The target is the SOS regulatory protein LexA from Actinomycetes: MAPSPPAERQQPFLTAEENFEEALTLPASLVGHGDFFTLRVRGDSMIEAAICDGDIVVVRRQPTADNGAIVAAMLDGEATVKVLQVTDGHVRLLPRNPHYPPVDADDATILGLVVSILRRLR

The starting binder is a nanobody, numbered sequentially along its chain: QVQLVESGGGLVQAGDSLTLSCAASGRTFSIRAMGWFRQHPGKEREFVASITLSNSITYYADSVKGRFTISRDDVKNMVYLQMNSLKPEDTAVYYCAASLKTYGVDKPETYAYWGQGTQVTVSS

This is the structural model for those sequences.
């Protein structure tokens, strides 16, 4: 059976809950220095990068990142976690799940670089 | 097709506050981000702050973080830079800029439209 047609922008975005006010103390040796926030992952578009539903990603605020970096981005009013691709000034957001297509994202806002993943095992 | 006019510059003492304003006019519907840049005498233009217009995401240069705040008023097509705890090293010509893109908004080459600049001078 062929895979489902590539999802349009509304599926499957990781939905995110911004949690800046929570007192989550992380050492600089783990996350580095910078301005950080967290997002909770909902969905499976990054499953092949081992980012799973329910994970918390730690994001360093920055307007750009290197190609191939995992970023948090705002697209169509929702935060999403994807692989960044910038080619000749054009921005694409790449999932790490073959059921989902790359998304043209020249209008996306890069929220920052994903630097750590926190997962509760219980 | 977009015109930007800065105002609010002047001479202040170290520790003072100042608010810069930028009025945008013309075909503003295509603007995706606004930014503030500054140029010290004899130096290249450097990034100060930017804001994306659809979602109000902000970025700041490290040298101004915690002291400066960028904000906007969509009804008036205005962008503001609130500058607190000013230091002599903040002395520069401040430029308002507008971008048709949201990626790279900390880079001057991203911005298609520029104002004429307003002088800010901070004396010790």

All structures and binding effects described here come from computer prediction, not from laboratory measurement.

In the binder's CDR3, T102 hydrogen-bonds to the backbone of target A108, and D106 rests against target P63. Do T102S and D106T together make the binder less effective?

Result: Yes, it is predicted to be less effective, and the starting design remains the baseline. The variant has no reliable placement on LexA, and the loss cannot be assigned to either mutation.

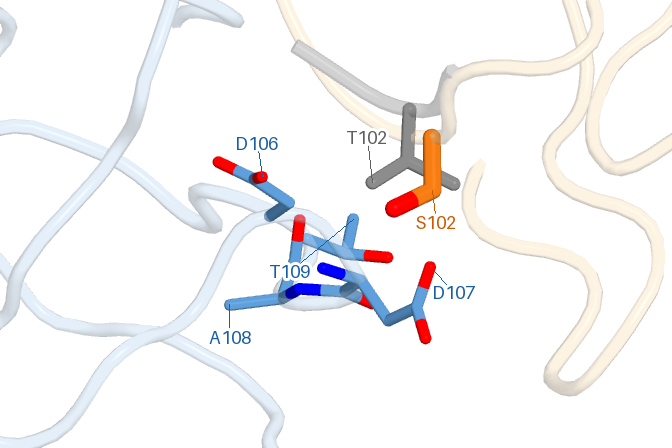
T102S, overlaid on the baseline pose near target D106, D107, A108 and T109, with the old side chain gray, the new one orange and target residues blue. Throughout, dashed lines are the polar contacts of just the one model drawn; the text follows the consensus of the predictions, so the two can differ.

Good or bad for binding: D106Q alone, which replaces the binder's aspartate beside target P63 with a longer, neutral amide?

Result: Bad, according to the prediction. The binding pose becomes uncertain. Aspartate's short reach or its charge may matter here, though the contact with proline does not show which.

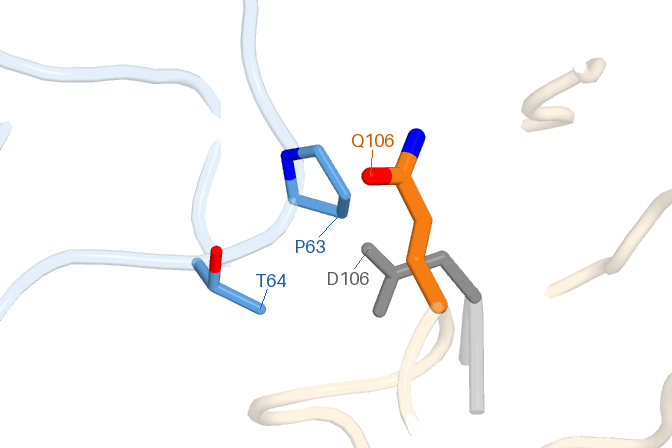
D106Q beside target P63 and T64.

Binder R32, in CDR1, forms a salt bridge with target D107. Binder Y59, in CDR2, lies against target Q62 and P63 and hydrogen-bonds to the backbone of I110. How would R32L with Y59H change engagement with the target?

Result: The pair weakens predicted engagement and leaves no dependable pose. Leucine cannot form the salt bridge, and histidine offers a smaller ring, so either could be responsible.

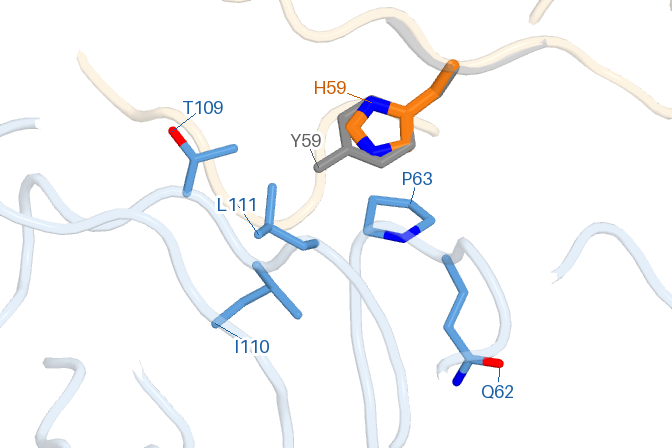
Y59H, overlaid on the baseline pose near target Q62, P63, T109, I110 and L111.

In the binder's CDR2, T52 only grazes target T109, while I57 contacts T109 and L111. Could T52V with I57V weaken the interaction?

Result: Unlikely; they are predicted to strengthen it, and both enter the baseline. V52 now sits against T109, and V57 keeps both of isoleucine's contacts. Exchanging a hydroxyl for a methyl at 52 may improve the fit against this target strand, but neither mutation is tested alone.

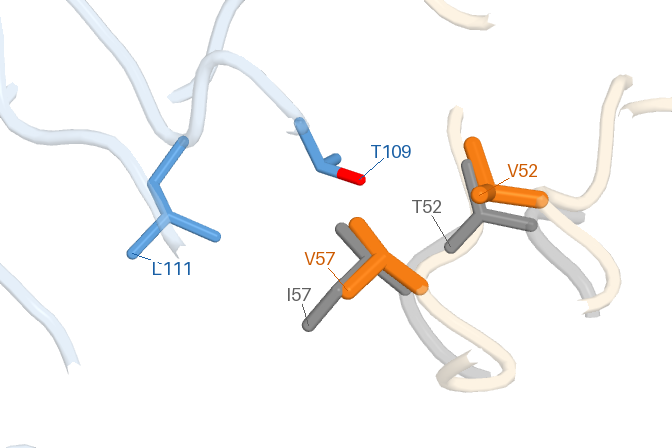
I57V and T52V beside target T109 and L111.

Binder D106 still touches target P63. With the two valines in place, does D106Q cost us anything in binding?

Result: Yes, a great deal of predicted binding is lost. Once more the pose is unresolved, so the CDR2 changes do not appear to make glutamine acceptable.

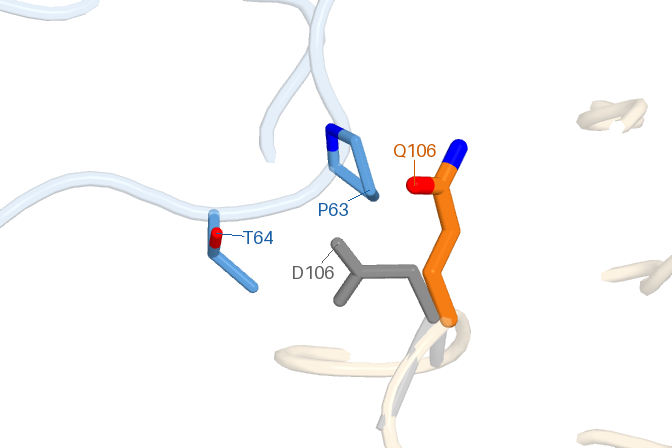
D106Q in the two-valine background, with target P63 and T64.

Aromatic rings often stack well against proline. Does D106Y, at the binder position touching target P63, make the binder less effective?

Result: Yes, it is predicted to be far less effective. No trustworthy pose emerges to show any stacking. Like glutamine, tyrosine adds size and removes the charge, and either change might disturb CDR3.

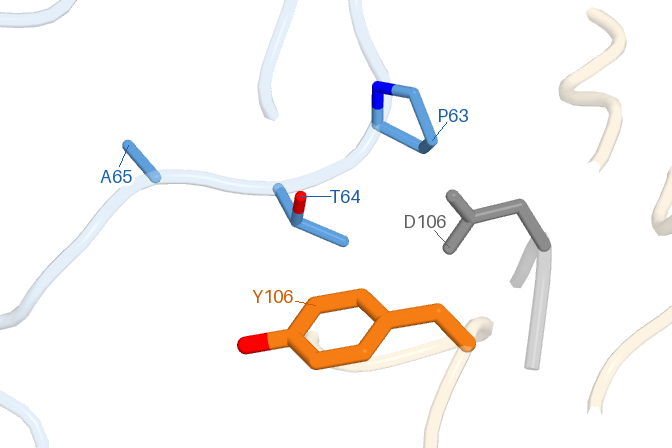
D106Y near target P63, T64 and A65.

Binder Y103, in CDR3, nestles among target T64, L84, V86, V91 and I110 and hydrogen-bonds to the backbone of A65. Good or bad for binding: Y103A?

Result: Very bad in the prediction, with no settled position on the target. A methyl group probably leaves this largely hydrophobic pocket empty, and it cannot supply the hydrogen bond.

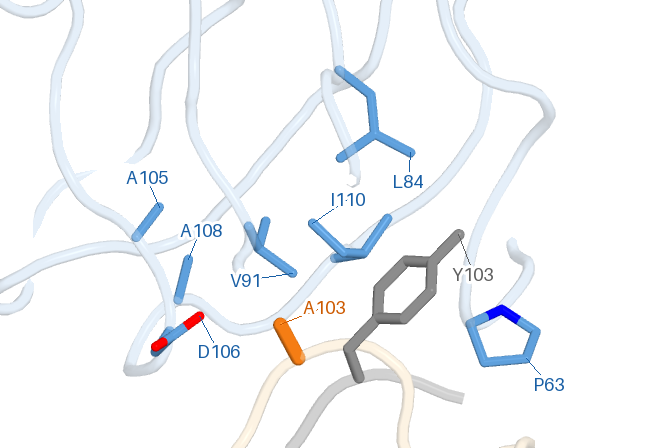
Y103A with target P63, L84, V91, A105, D106, A108 and I110.

How would Y103F, which keeps the binder's ring in that pocket but removes its hydroxyl, change engagement?

Result: It weakens predicted engagement, though less severely than alanine. F103 still touches target T64, L84, V86 and I110, but loses the V91 contact and the bond to A65. The ring seems to do much of the anchoring, with the hydroxyl adding a useful polar link.

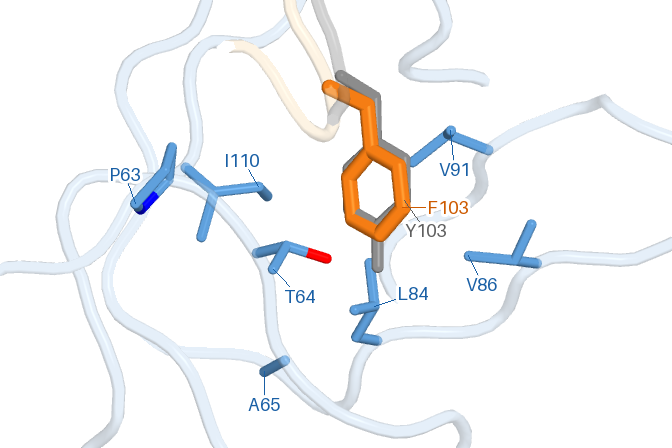
Y103F among target P63, T64, A65, L84, V86, V91 and I110.

Binder T102 bonds to the backbone of target A108, close to the acidic target residues D106 and D107. Could T102R weaken the interaction?

Result: Yes, it likely weakens it greatly, and the model cannot place the binder with confidence. Although the charges look complementary, arginine may be too long or too costly to bury here.

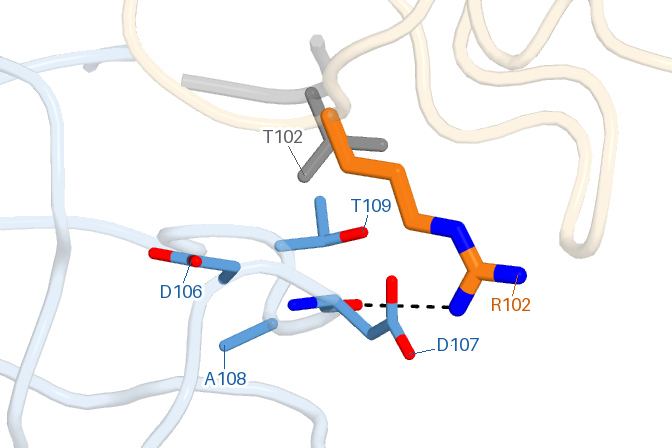
T102R near target D106, D107, A108 and T109.

Binder Y103 occupies the pocket lined by target L84, V86, V91 and I110, with its bond to A65. Does the larger ring system of Y103W cost us anything?

Result: Yes, the predicted loss is large, and the pose is in doubt. Tryptophan probably overfills the pocket and cannot reproduce the hydroxyl's bond. Together with alanine and phenylalanine, it suggests a site closely matched to tyrosine.

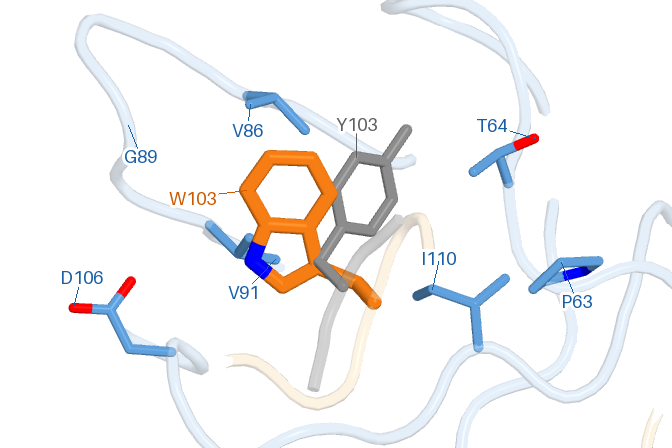
Y103W with target P63, T64, V86, G89, V91, D106 and I110.

Binder Y59 touches target Q62 and P63 and bonds to the backbone of I110. Does Y59W make the binder less effective?

Result: No, it is predicted to be far more effective, and W59 joins the baseline. The I110 bond disappears, but tryptophan spreads across target R61, Q62, P63 and L111, and the backbone of binder T58 gains a hydrogen bond to R61. The broader ring appears to more than repay the lost bond.

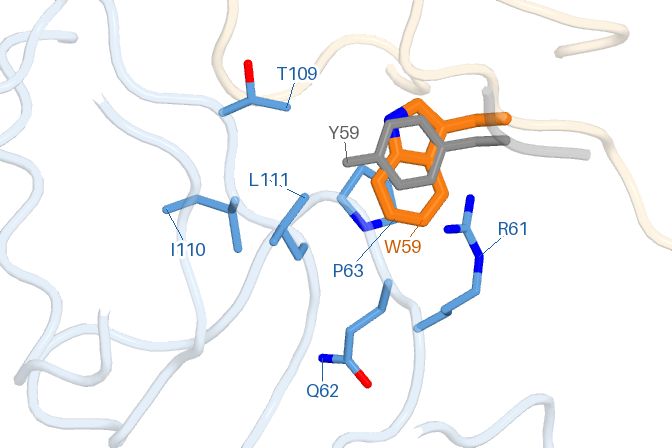
Y59W with target R61, Q62, P63, T109, I110 and L111.

In this baseline, binder V57 touches target T109, and binder T102 bonds to the backbone of target D106 and A108. Good or bad for binding: V57I with T102N?

Result: Neither; predicted binding is about the same, and the baseline stands. I57 keeps the T109 contact, while N102 shifts to target D107, touching it and bonding to its backbone. Both positions seem tolerant, although opposing effects could be cancelling.

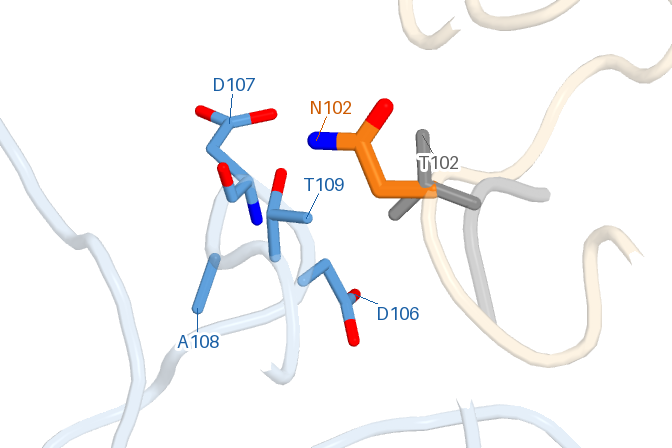
T102N near target D106, D107, A108 and T109.

How would T102L, which removes the binder hydroxyl available for bonding to target D106 and A108, change engagement?

Result: It strengthens predicted engagement, and L102 is carried forward. Leucine gives up both hydrogen bonds and leans against target D107. Those bonds are evidently dispensable, and a medium-sized nonpolar side chain may cover this loop better without needing arginine's room.

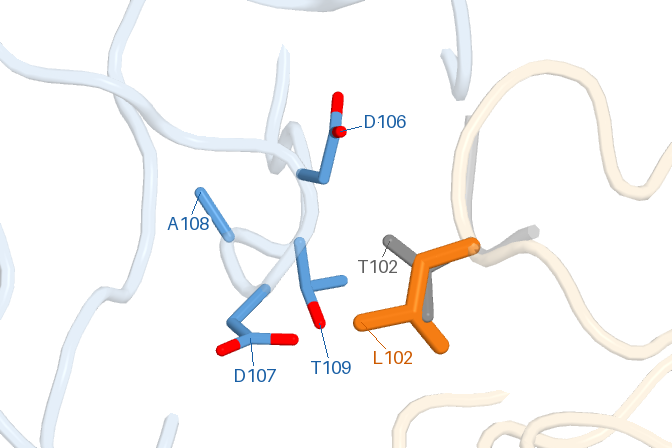
T102L near target D106, D107, A108 and T109.

Binder W59 covers target R61, Q62, P63 and L111. Could W59L weaken the interaction?

Result: Yes, it likely weakens it sharply, leaving no convincing pose. Hydrophobicity alone seems insufficient, since leucine lacks the broad, flat face of tryptophan or tyrosine.

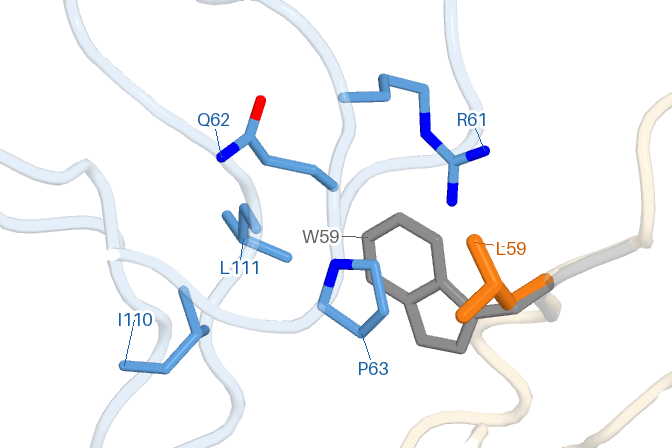
W59L, overlaid on the baseline pose near target R61, Q62, P63, I110 and L111.

Binder K107, in CDR3, just brushes target T64. Does K107L cost us anything in binding?

Result: No cost; predicted binding roughly holds, and the baseline keeps its lysine. L107 makes no consistent contact with LexA, which suggests a position at the margin of the interface.

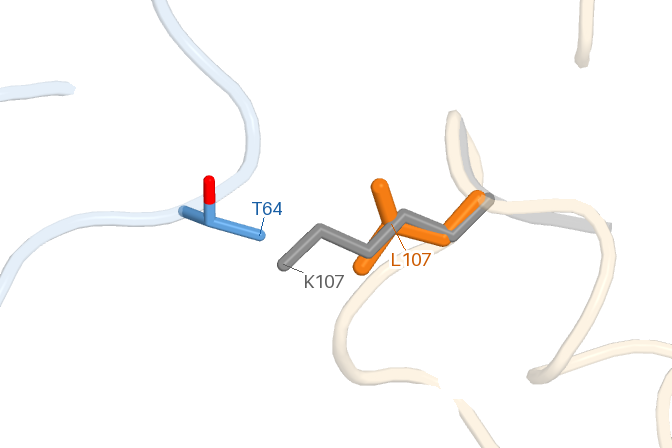
K107L near target T64.

Binder T58, in CDR2, hydrogen-bonds through its backbone to target R61. Does T58N make the binder less effective?

Result: No; it is predicted to be about equally effective, and the mutation is not kept. N58 makes the same bond, as is reasonable for a main-chain interaction. Binder V57 regains contact with target L111, without a clear benefit.

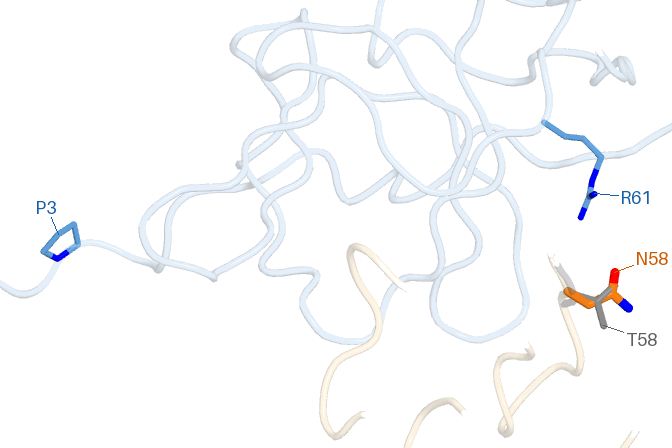
T58N with target P3 and R61.

The best design overall carries T52V, I57V, Y59W and T102L. It has a confidently modelled interface and is predicted to bind far better than the start: QVQLVESGGGLVQAGDSLTLSCAASGRTFSIRAMGWFRQHPGKEREFVASIVLSNSVTWYADSVKGRFTISRDDVKNMVYLQMNSLKPEDTAVYYCAASLKLYGVDKPETYAYWGQGTQVTVSS

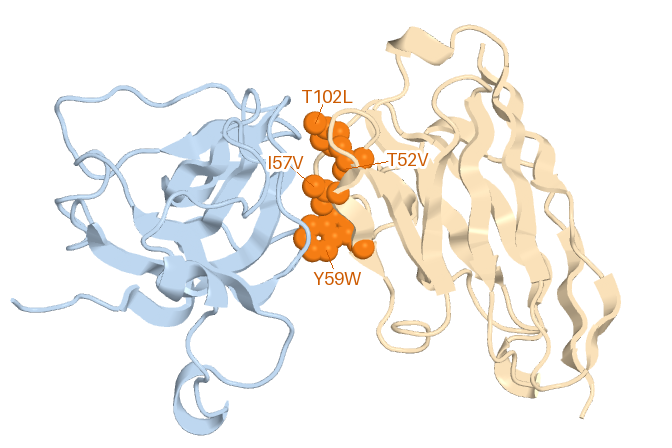
The final complex, with the target pale blue, the binder pale orange and side chains that differ from the start as orange spheres.

For this target, the predictions favor two aromatic anchors with different needs. Binder position 103 calls for tyrosine, whose ring fills the pocket of target L84, V86, V91 and I110 while its hydroxyl reaches the A65 backbone. Position 59 does best with tryptophan, spanning target R61, Q62, P63 and L111.

Around these anchors, the predictions favor leucine at binder 102 against target D107, aspartate at binder 106 beside target P63, and valines at binder 52 and 57 near target T109, the valines supported only as a pair. The final model also has salt bridges from binder R32 to target D107 and from framework K65 to target D35, plus a hydrogen bond from binder N55 to target T109, though none of these is tested in isolation. Binder positions 58 and 107 each tolerate the one substitution tried.

The changes to avoid, as the predictions have it, are shrinking, enlarging or removing the hydroxyl of Y103, losing the large ring at 59, placing arginine at 102, and replacing the binder's D106 with a bigger neutral residue.